# Nanobody variants against an MDN2-binding protein C-terminal domain-containing protein

The target was an MDN2-binding protein C-terminal domain-containing protein from Euteleostomi.

Target sequence: MLREVVCKTLHRHGIQEDHPCFTACSQRLFDISKFFLKDLKTSRGLYDEMKKAATNNVKQVIQWELDKQKK

Starting nanobody, numbered sequentially along its chain: QVQLQESGGGLVQPGGSLRLSCAASGFISEGDGTYWVRQAPEKGLEWVSTIQYDNEYKYYADSVKGRFTVSRDNAKNTLYLQMNSLKPEDAAQYYCAKERPKAGGKYKFYRGQGTQVTVSS

This is the structural model for those sequences.
Amino acid sequence: MLREVVCKTLHRHGIQEDHPCFTACSQRLFDISKFFLKDLKTSRGLYDEMKKAATNNVKQVIQWELDKQKK
Amino acid sequence: QVQLQESGGGLVQPGGSLRLSCAASGFISEGDGTYWVRQAPEKGLEWVSTIQYDNEYKYYADSVKGRFTVSRDNAKNTLYLQMNSLKPEDAAQYYCAKERPKAGGKYKFYRGQGTQVTVSS
Repeated sequence: MLREVVCKTLHRHGIQEDHPCFTACSQRLFDISKFFLKDLKTSRGLYDEMKKAATNNVKQVIQWELDKQKK
Repeated sequence: QVQLQESGGGLVQPGGSLRLSCAASGFISEGDGTYWVRQAPEKGLEWVSTIQYDNEYKYYADSVKGRFTVSRDNAKNTLYLQMNSLKPEDAAQYYCAKERPKAGGKYKFYRGQGTQVTVSS
């Protein structure tokens, strides 16, 4: 479920599976989203919380991985 | 092993300023991402800021851009968050967090105990 949300979130921001950063972005966004969901006290609306976690972090994750390529 | 200790929280009036510190007790690689996150009562965790490469790359949530400044002193193993123009919406428990690379390109994230920021008139 979370991996599907991560993938769709990256797609919406122009990062498709063939993008050189896709694997790195996907793994980091998955792991940081898990961190942000760790204290969730209820499963009600879990899918919406997954979307929030991924969406709120995706831009910084993408920008970070692109900046690493310039190093 | 890395342990994180946040400090600098307190009570301020709207428009006030605070500077948070995060002392790390272990090695922090130059390339490791370090973060400020916050949690208001009965809400989820919210990303605030990220810093990497000895102050070279800094990222902010839209809600804090222009008001908060993140910095890192690698010689002191200390992360800072300068918070200006504080709003009631900024009241929360603030945590610093660090990623740790794991096998297979995975990451585990750690945070400290947090420091409380209260904004009230």

All structures and outcomes reported here are predictions from a structural model, plausible but not verified by measurement.

Design 1. The edit was F to Y at position 109, in CDR3 of the starting nanobody, where the phenylalanine lay against target D31, I32 and F35. Computed binding was essentially unchanged, and the start remained the running best. Tyrosine met the same residues, suggesting that its ring did the same job and its hydroxyl added little.

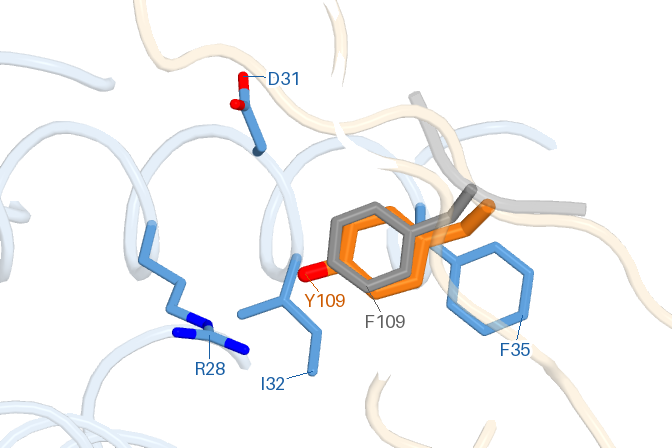
F to Y at position 109, with the old side chain in gray, the new one in orange and target R28, D31, I32 and F35 in blue. Here and below, any dashes link polar atoms that lie close in one sampled model; only those that persist from model to model count as bonds in the text.

Design 2. G to A at position 33 replaced a CDR1 glycine that had no stable contact with the target. The design scored level with the running best and was not kept. Alanine only grazed target R28, probably too lightly to matter, and a hydrogen bond appeared between binder Y107 and target K68.

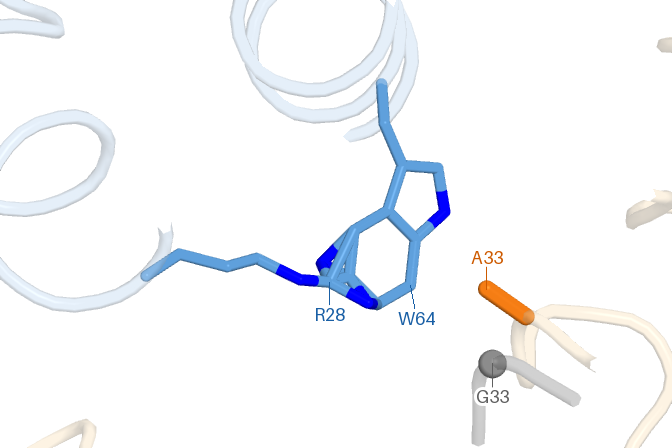
G to A at position 33, with target R28 and W64.

Design 3. G to L at position 33 put a larger side chain in place of the same non-contacting glycine. This design was predicted to bind more tightly and became the running best. Leucine rested against target R28 and W64, although binder L45 lost contact with target F35. Its length probably let it cover nonpolar parts of the arginine and tryptophan that alanine could hardly reach.

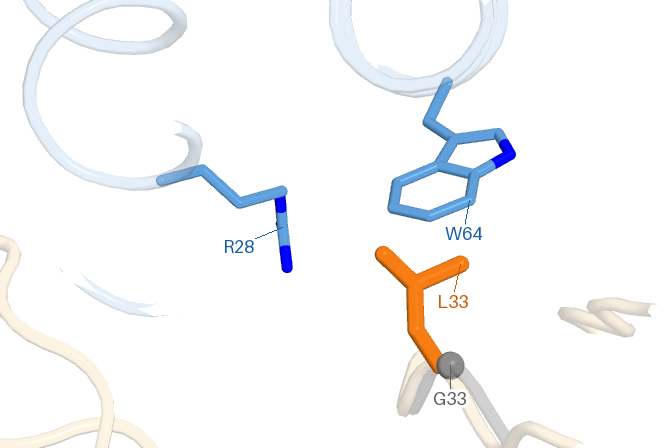
G to L at position 33, with target R28 and W64.

Design 4. The edit was E to R at position 99 in CDR3, where the glutamate formed a salt bridge with target R28. Computed binding went down sharply, and E99 was retained. The nanobody could no longer be placed reliably on the target. A likely cause was the charge reversal, which would turn attraction to R28 into repulsion.

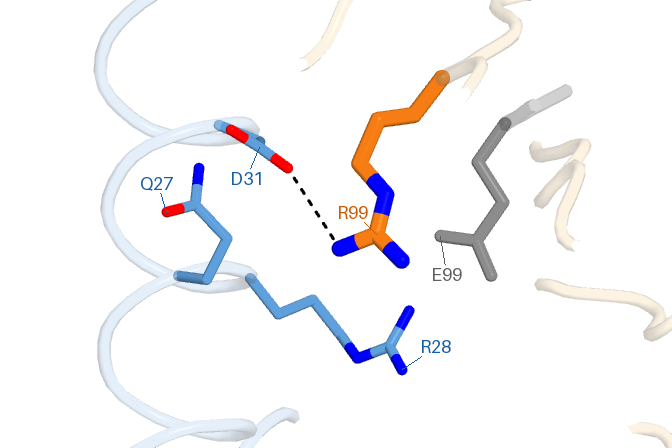
E to R at position 99, with target Q27, R28 and D31.

Design 5. A to W at position 97 enlarged a CDR3 residue that touched target F35. The result was a comparable predicted binder, and the running best stood. Tryptophan reached target F36 as well as F35, so there appeared to be room for a large ring but no net benefit from it.

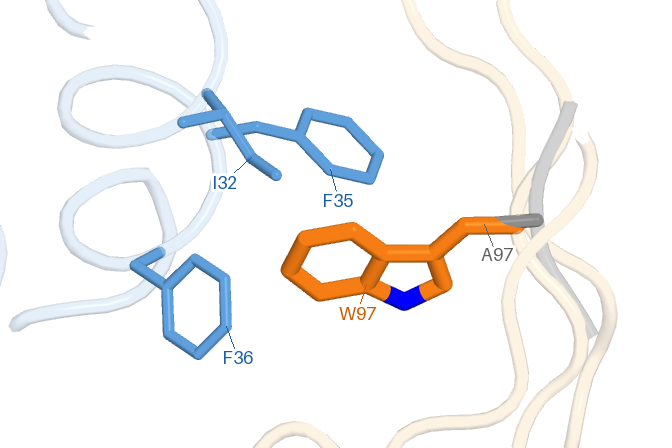
A to W at position 97, with target I32, F35 and F36.

Design 6. F to W at position 109 altered the ring that sat against target D31, I32 and F35. The design scored below the running best and was set aside. Tryptophan kept the contacts with I32 and F35 but lost D31. Its fused rings may have fitted poorly in a site that accepted the single ring of phenylalanine or tyrosine.

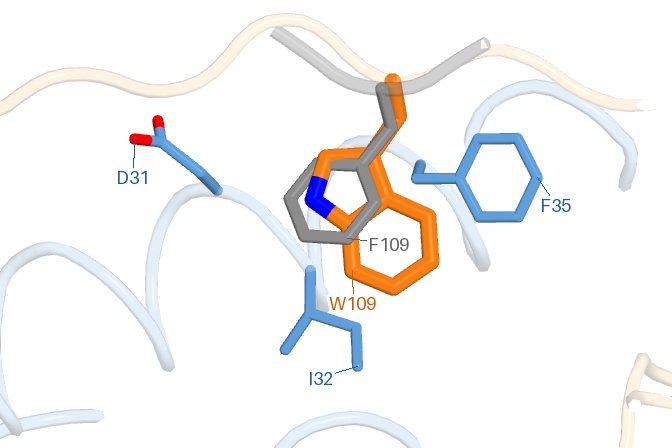
F to W at position 109, with target D31, I32 and F35.

Design 7. L to V at position 33 was combined with Y to F at position 57 in CDR2. The leucine had contacted target R28 and W64, and the tyrosine target D67 and K71. The pair gave a poorer predicted binder, and neither edit was kept. V33 touched only W64, and F57 only D67. The shorter reach of either side chain could have been responsible.

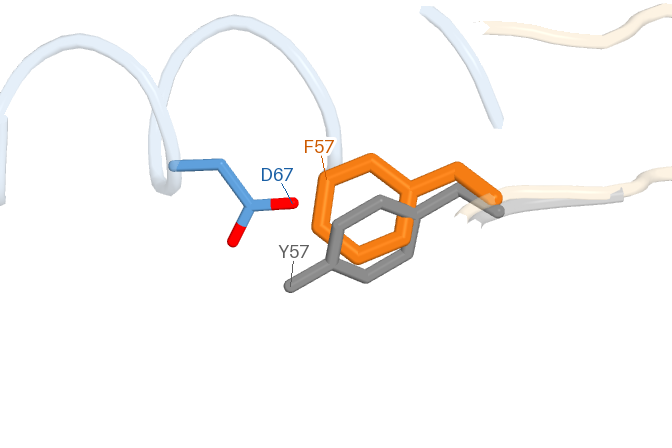
Y to F at position 57, with target D67 and the old binder laid onto the new pose.

Design 8. T to D at position 34 changed a CDR1 residue that made no consistent target contact. Computed binding went up, making this the running best. The aspartate did not engage the target either, but binder Y35 gained a hydrogen bond to target R28. The effect may have been indirect, through loop shape or added negative charge near a basic part of the target.

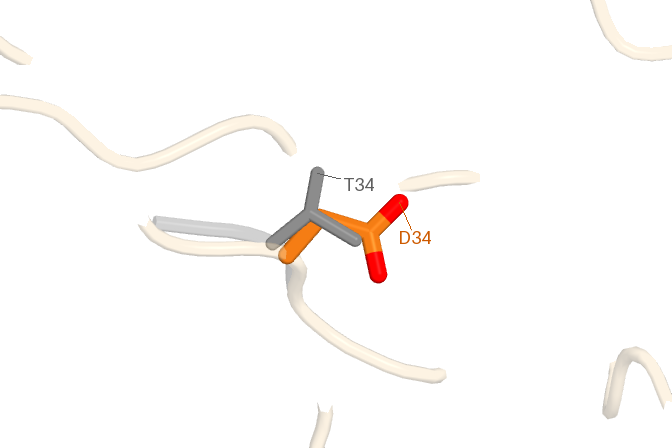
T to D at position 34, with no target residue close enough to be drawn.

Design 9. The edits were Y to F at position 57 and F to V at position 109. In the running best, Y57 lay against target D67, and F109 against target D31, I32 and F35. The design was predicted to bind much more weakly and was dropped. F57 still met D67, whereas V109 reached only F35, and binder Y35 lost its hydrogen bond to target R28. These contacts pointed to the missing ring at position 109, but neither edit was tested alone.

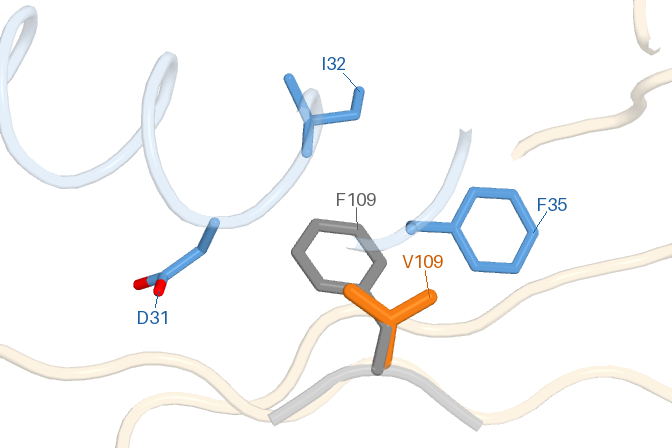
F to V at position 109, with target D31, I32 and F35.

Design 10. T to L at position 50 replaced a CDR2 threonine that was then in contact with target W64. The design scored far below the running best and was discarded. The model gave no dependable arrangement of the complex, so new contacts could not be assigned. Leucine may have been too bulky or too nonpolar for this site.

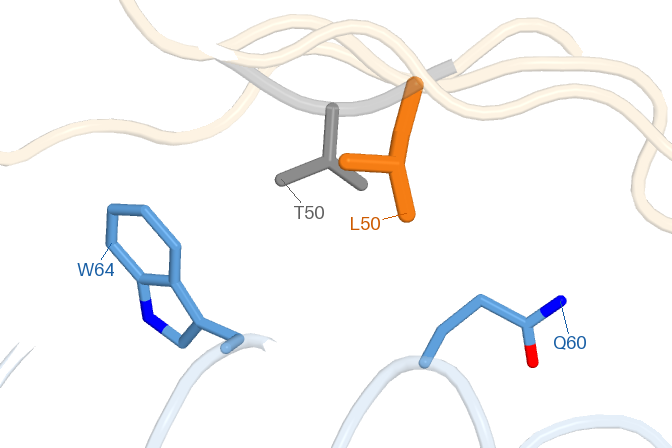
T to L at position 50, with target Q60 and W64.

Design 11. Q to S at position 52 in CDR2 was paired with K to S at position 106 in CDR3. The glutamine had only brushed target W64, D67, K68 and K71, while the lysine lay against target Q27. This was a better predicted binder, and both edits were carried forward. S52 settled against W64, S106 lightly touched target D31, and the hydrogen bond from binder Y35 to target R28 was lost. A closer fit at W64 or less positive charge near R28 might have helped, but the two effects could not be separated.

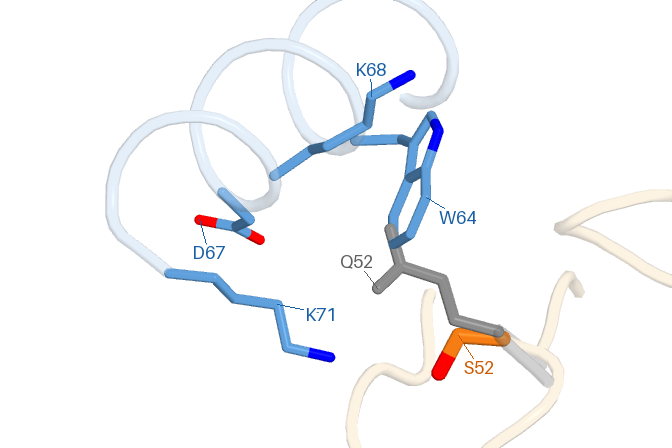
Q to S at position 52, with target W64, D67, K68 and K71.

Design 12. E to S at position 30 removed a charge from a CDR1 site with no lasting target contact. Computed binding stayed about the same, and the edit was not adopted. Serine also found no partner, consistent with a position outside the interface.

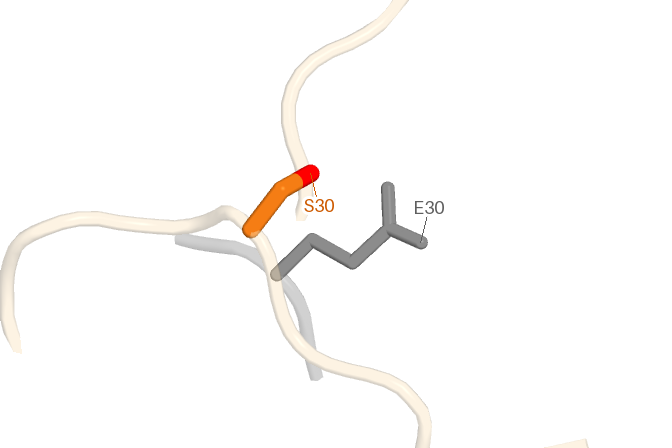
E to S at position 30, with no target residue near enough to show.

Design 13. N to G at position 55 removed a CDR2 side chain that had no regular partner on the target. The design scored above the running best and replaced it. Glycine had no partner either, so the contacts did not explain the gain. It may have eased a turn in the loop, since glycine allows backbone angles that strain most residues.

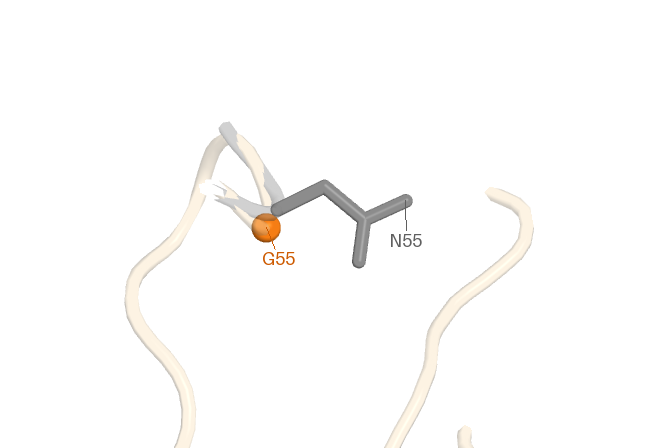
N to G at position 55, with no target residue within drawing distance.

Design 14. G to Y at position 105 added a ring to CDR3 where glycine had just skimmed target Q27. Computed binding went down, and the glycine stayed. Tyrosine did make fuller contact with Q27, but this may not have repaid the cost of changing the loop's shape or flexibility.

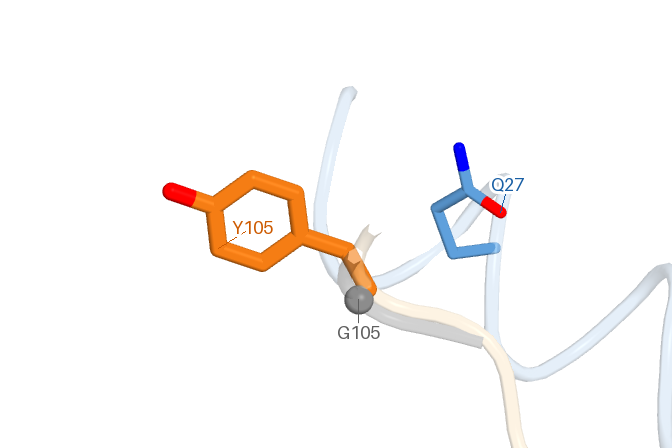
G to Y at position 105, with target Q27.

Design 15. The edit was Y to L at position 59 in CDR2, where the tyrosine lay across target Q63 and W64 and hydrogen-bonded to target D67. The result was a far poorer predicted binder and was not kept. Leucine touched only target Q60. The salt bridges from binder D32 to target K68 and from binder D54 to target K71 also disappeared, as did the contact of binder Y57 with K71. The tyrosine therefore seemed to steady this whole side of the interface.

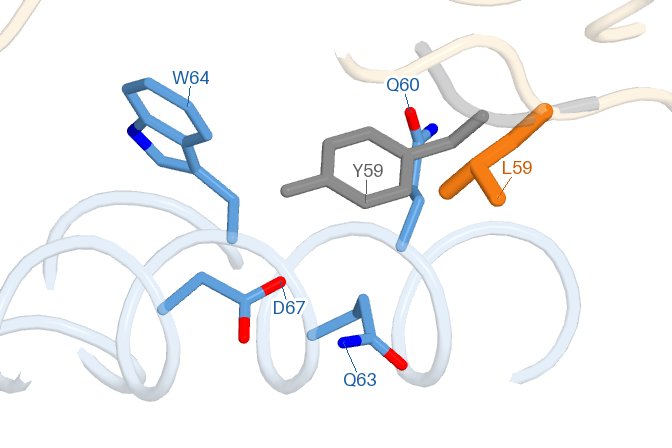
Y to L at position 59, with target Q60, Q63, W64 and D67.

Design 16. Y to H at position 107 changed a CDR3 tyrosine that rested on target R28 and D31, with a hydrogen bond to R28 and a backbone hydrogen bond to D31. The design was predicted to bind more weakly, leaving the running best in place. Histidine lost the hydrogen bond to R28, kept the other contacts and added a hydrogen bond to D31, while binder S106 came against target Q27. These additions apparently did not make up for the larger ring and its bond to R28.

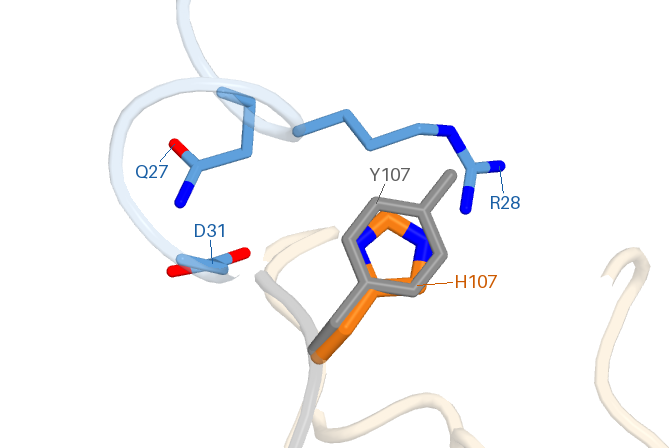
Y to H at position 107, with target Q27, R28 and D31.

Design 17. Y to N at position 59 put a small polar residue in place of the tyrosine that contacted target Q63 and W64 and hydrogen-bonded to D67. Computed binding fell steeply, and the edit was rejected. No reliable model of the complex emerged. As neither leucine nor asparagine could substitute, the site probably depended on an aromatic ring, a hydroxyl able to reach D67, or both.

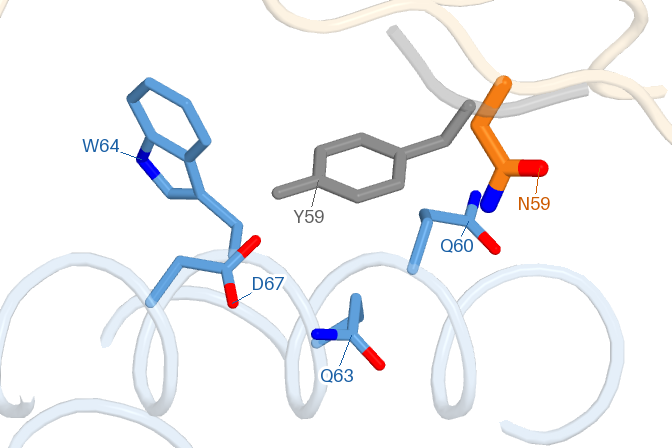
Y to N at position 59, with target Q60, Q63, W64 and D67.

Design 13 was the best overall. It scored far above the start, and its interface was predicted with confidence. It carried G to L at position 33, T to D at position 34, Q to S at position 52, N to G at position 55 and K to S at position 106.

Final sequence: QVQLQESGGGLVQPGGSLRLSCAASGFISEGDLDYWVRQAPEKGLEWVSTISYDGEYKYYADSVKGRFTVSRDNAKNTLYLQMNSLKPEDAAQYYCAKERPKAGGSYKFYRGQGTQVTVSS

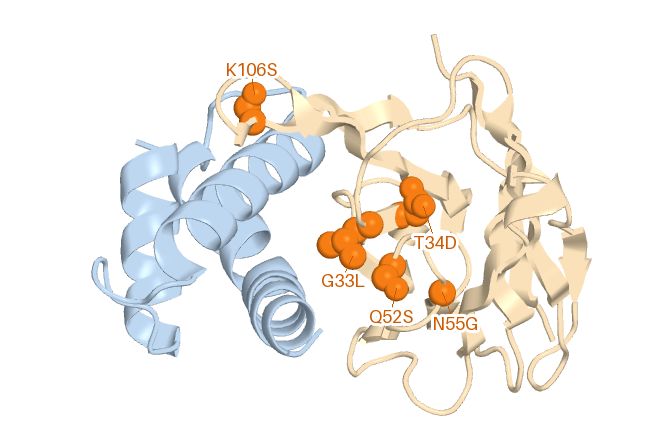
The whole final complex, with the target in pale blue, the binder in pale orange and the side chains that differ from the start as orange spheres.

The predictions favored a binder that covered two helical stretches of the target with aromatic and aliphatic side chains and matched their basic residues with acidic ones. On the first stretch, target R28 and D31 were best served by an acid at binder position 99 and tyrosine at 107. The adjoining surface at target I32 and F35 suited a single aromatic ring, F or Y, at position 109. Binder Y35, V37, L45, W47 and A97 covered the rest of the hydrophobic patch through target F36, and binder R111 lay on F35 and paired with target D39. Leucine at position 33 spanned the two stretches, from target R28 to W64.

On the second stretch, the predictions favored tyrosine at position 59 against target Q63, W64 and D67, and the small polar threonine at 50, hydrogen-bonded to target Q60. Binder S52 and Y57 also contacted W64, though neither was varied alone. Binder D32 paired with target R28 and K68, and binder D54 and E56 with target K71. Away from direct contact, aspartate at 34 and glycine at 55 were preferred.

The edits to avoid, by these predictions, were chiefly a positive charge at binder position 99, leucine at 50 and loss of the tyrosine at 59. Tryptophan at 109, histidine at 107 and tyrosine at 105 were also disfavored, as was valine at 33 or 109 in combination with phenylalanine at 57.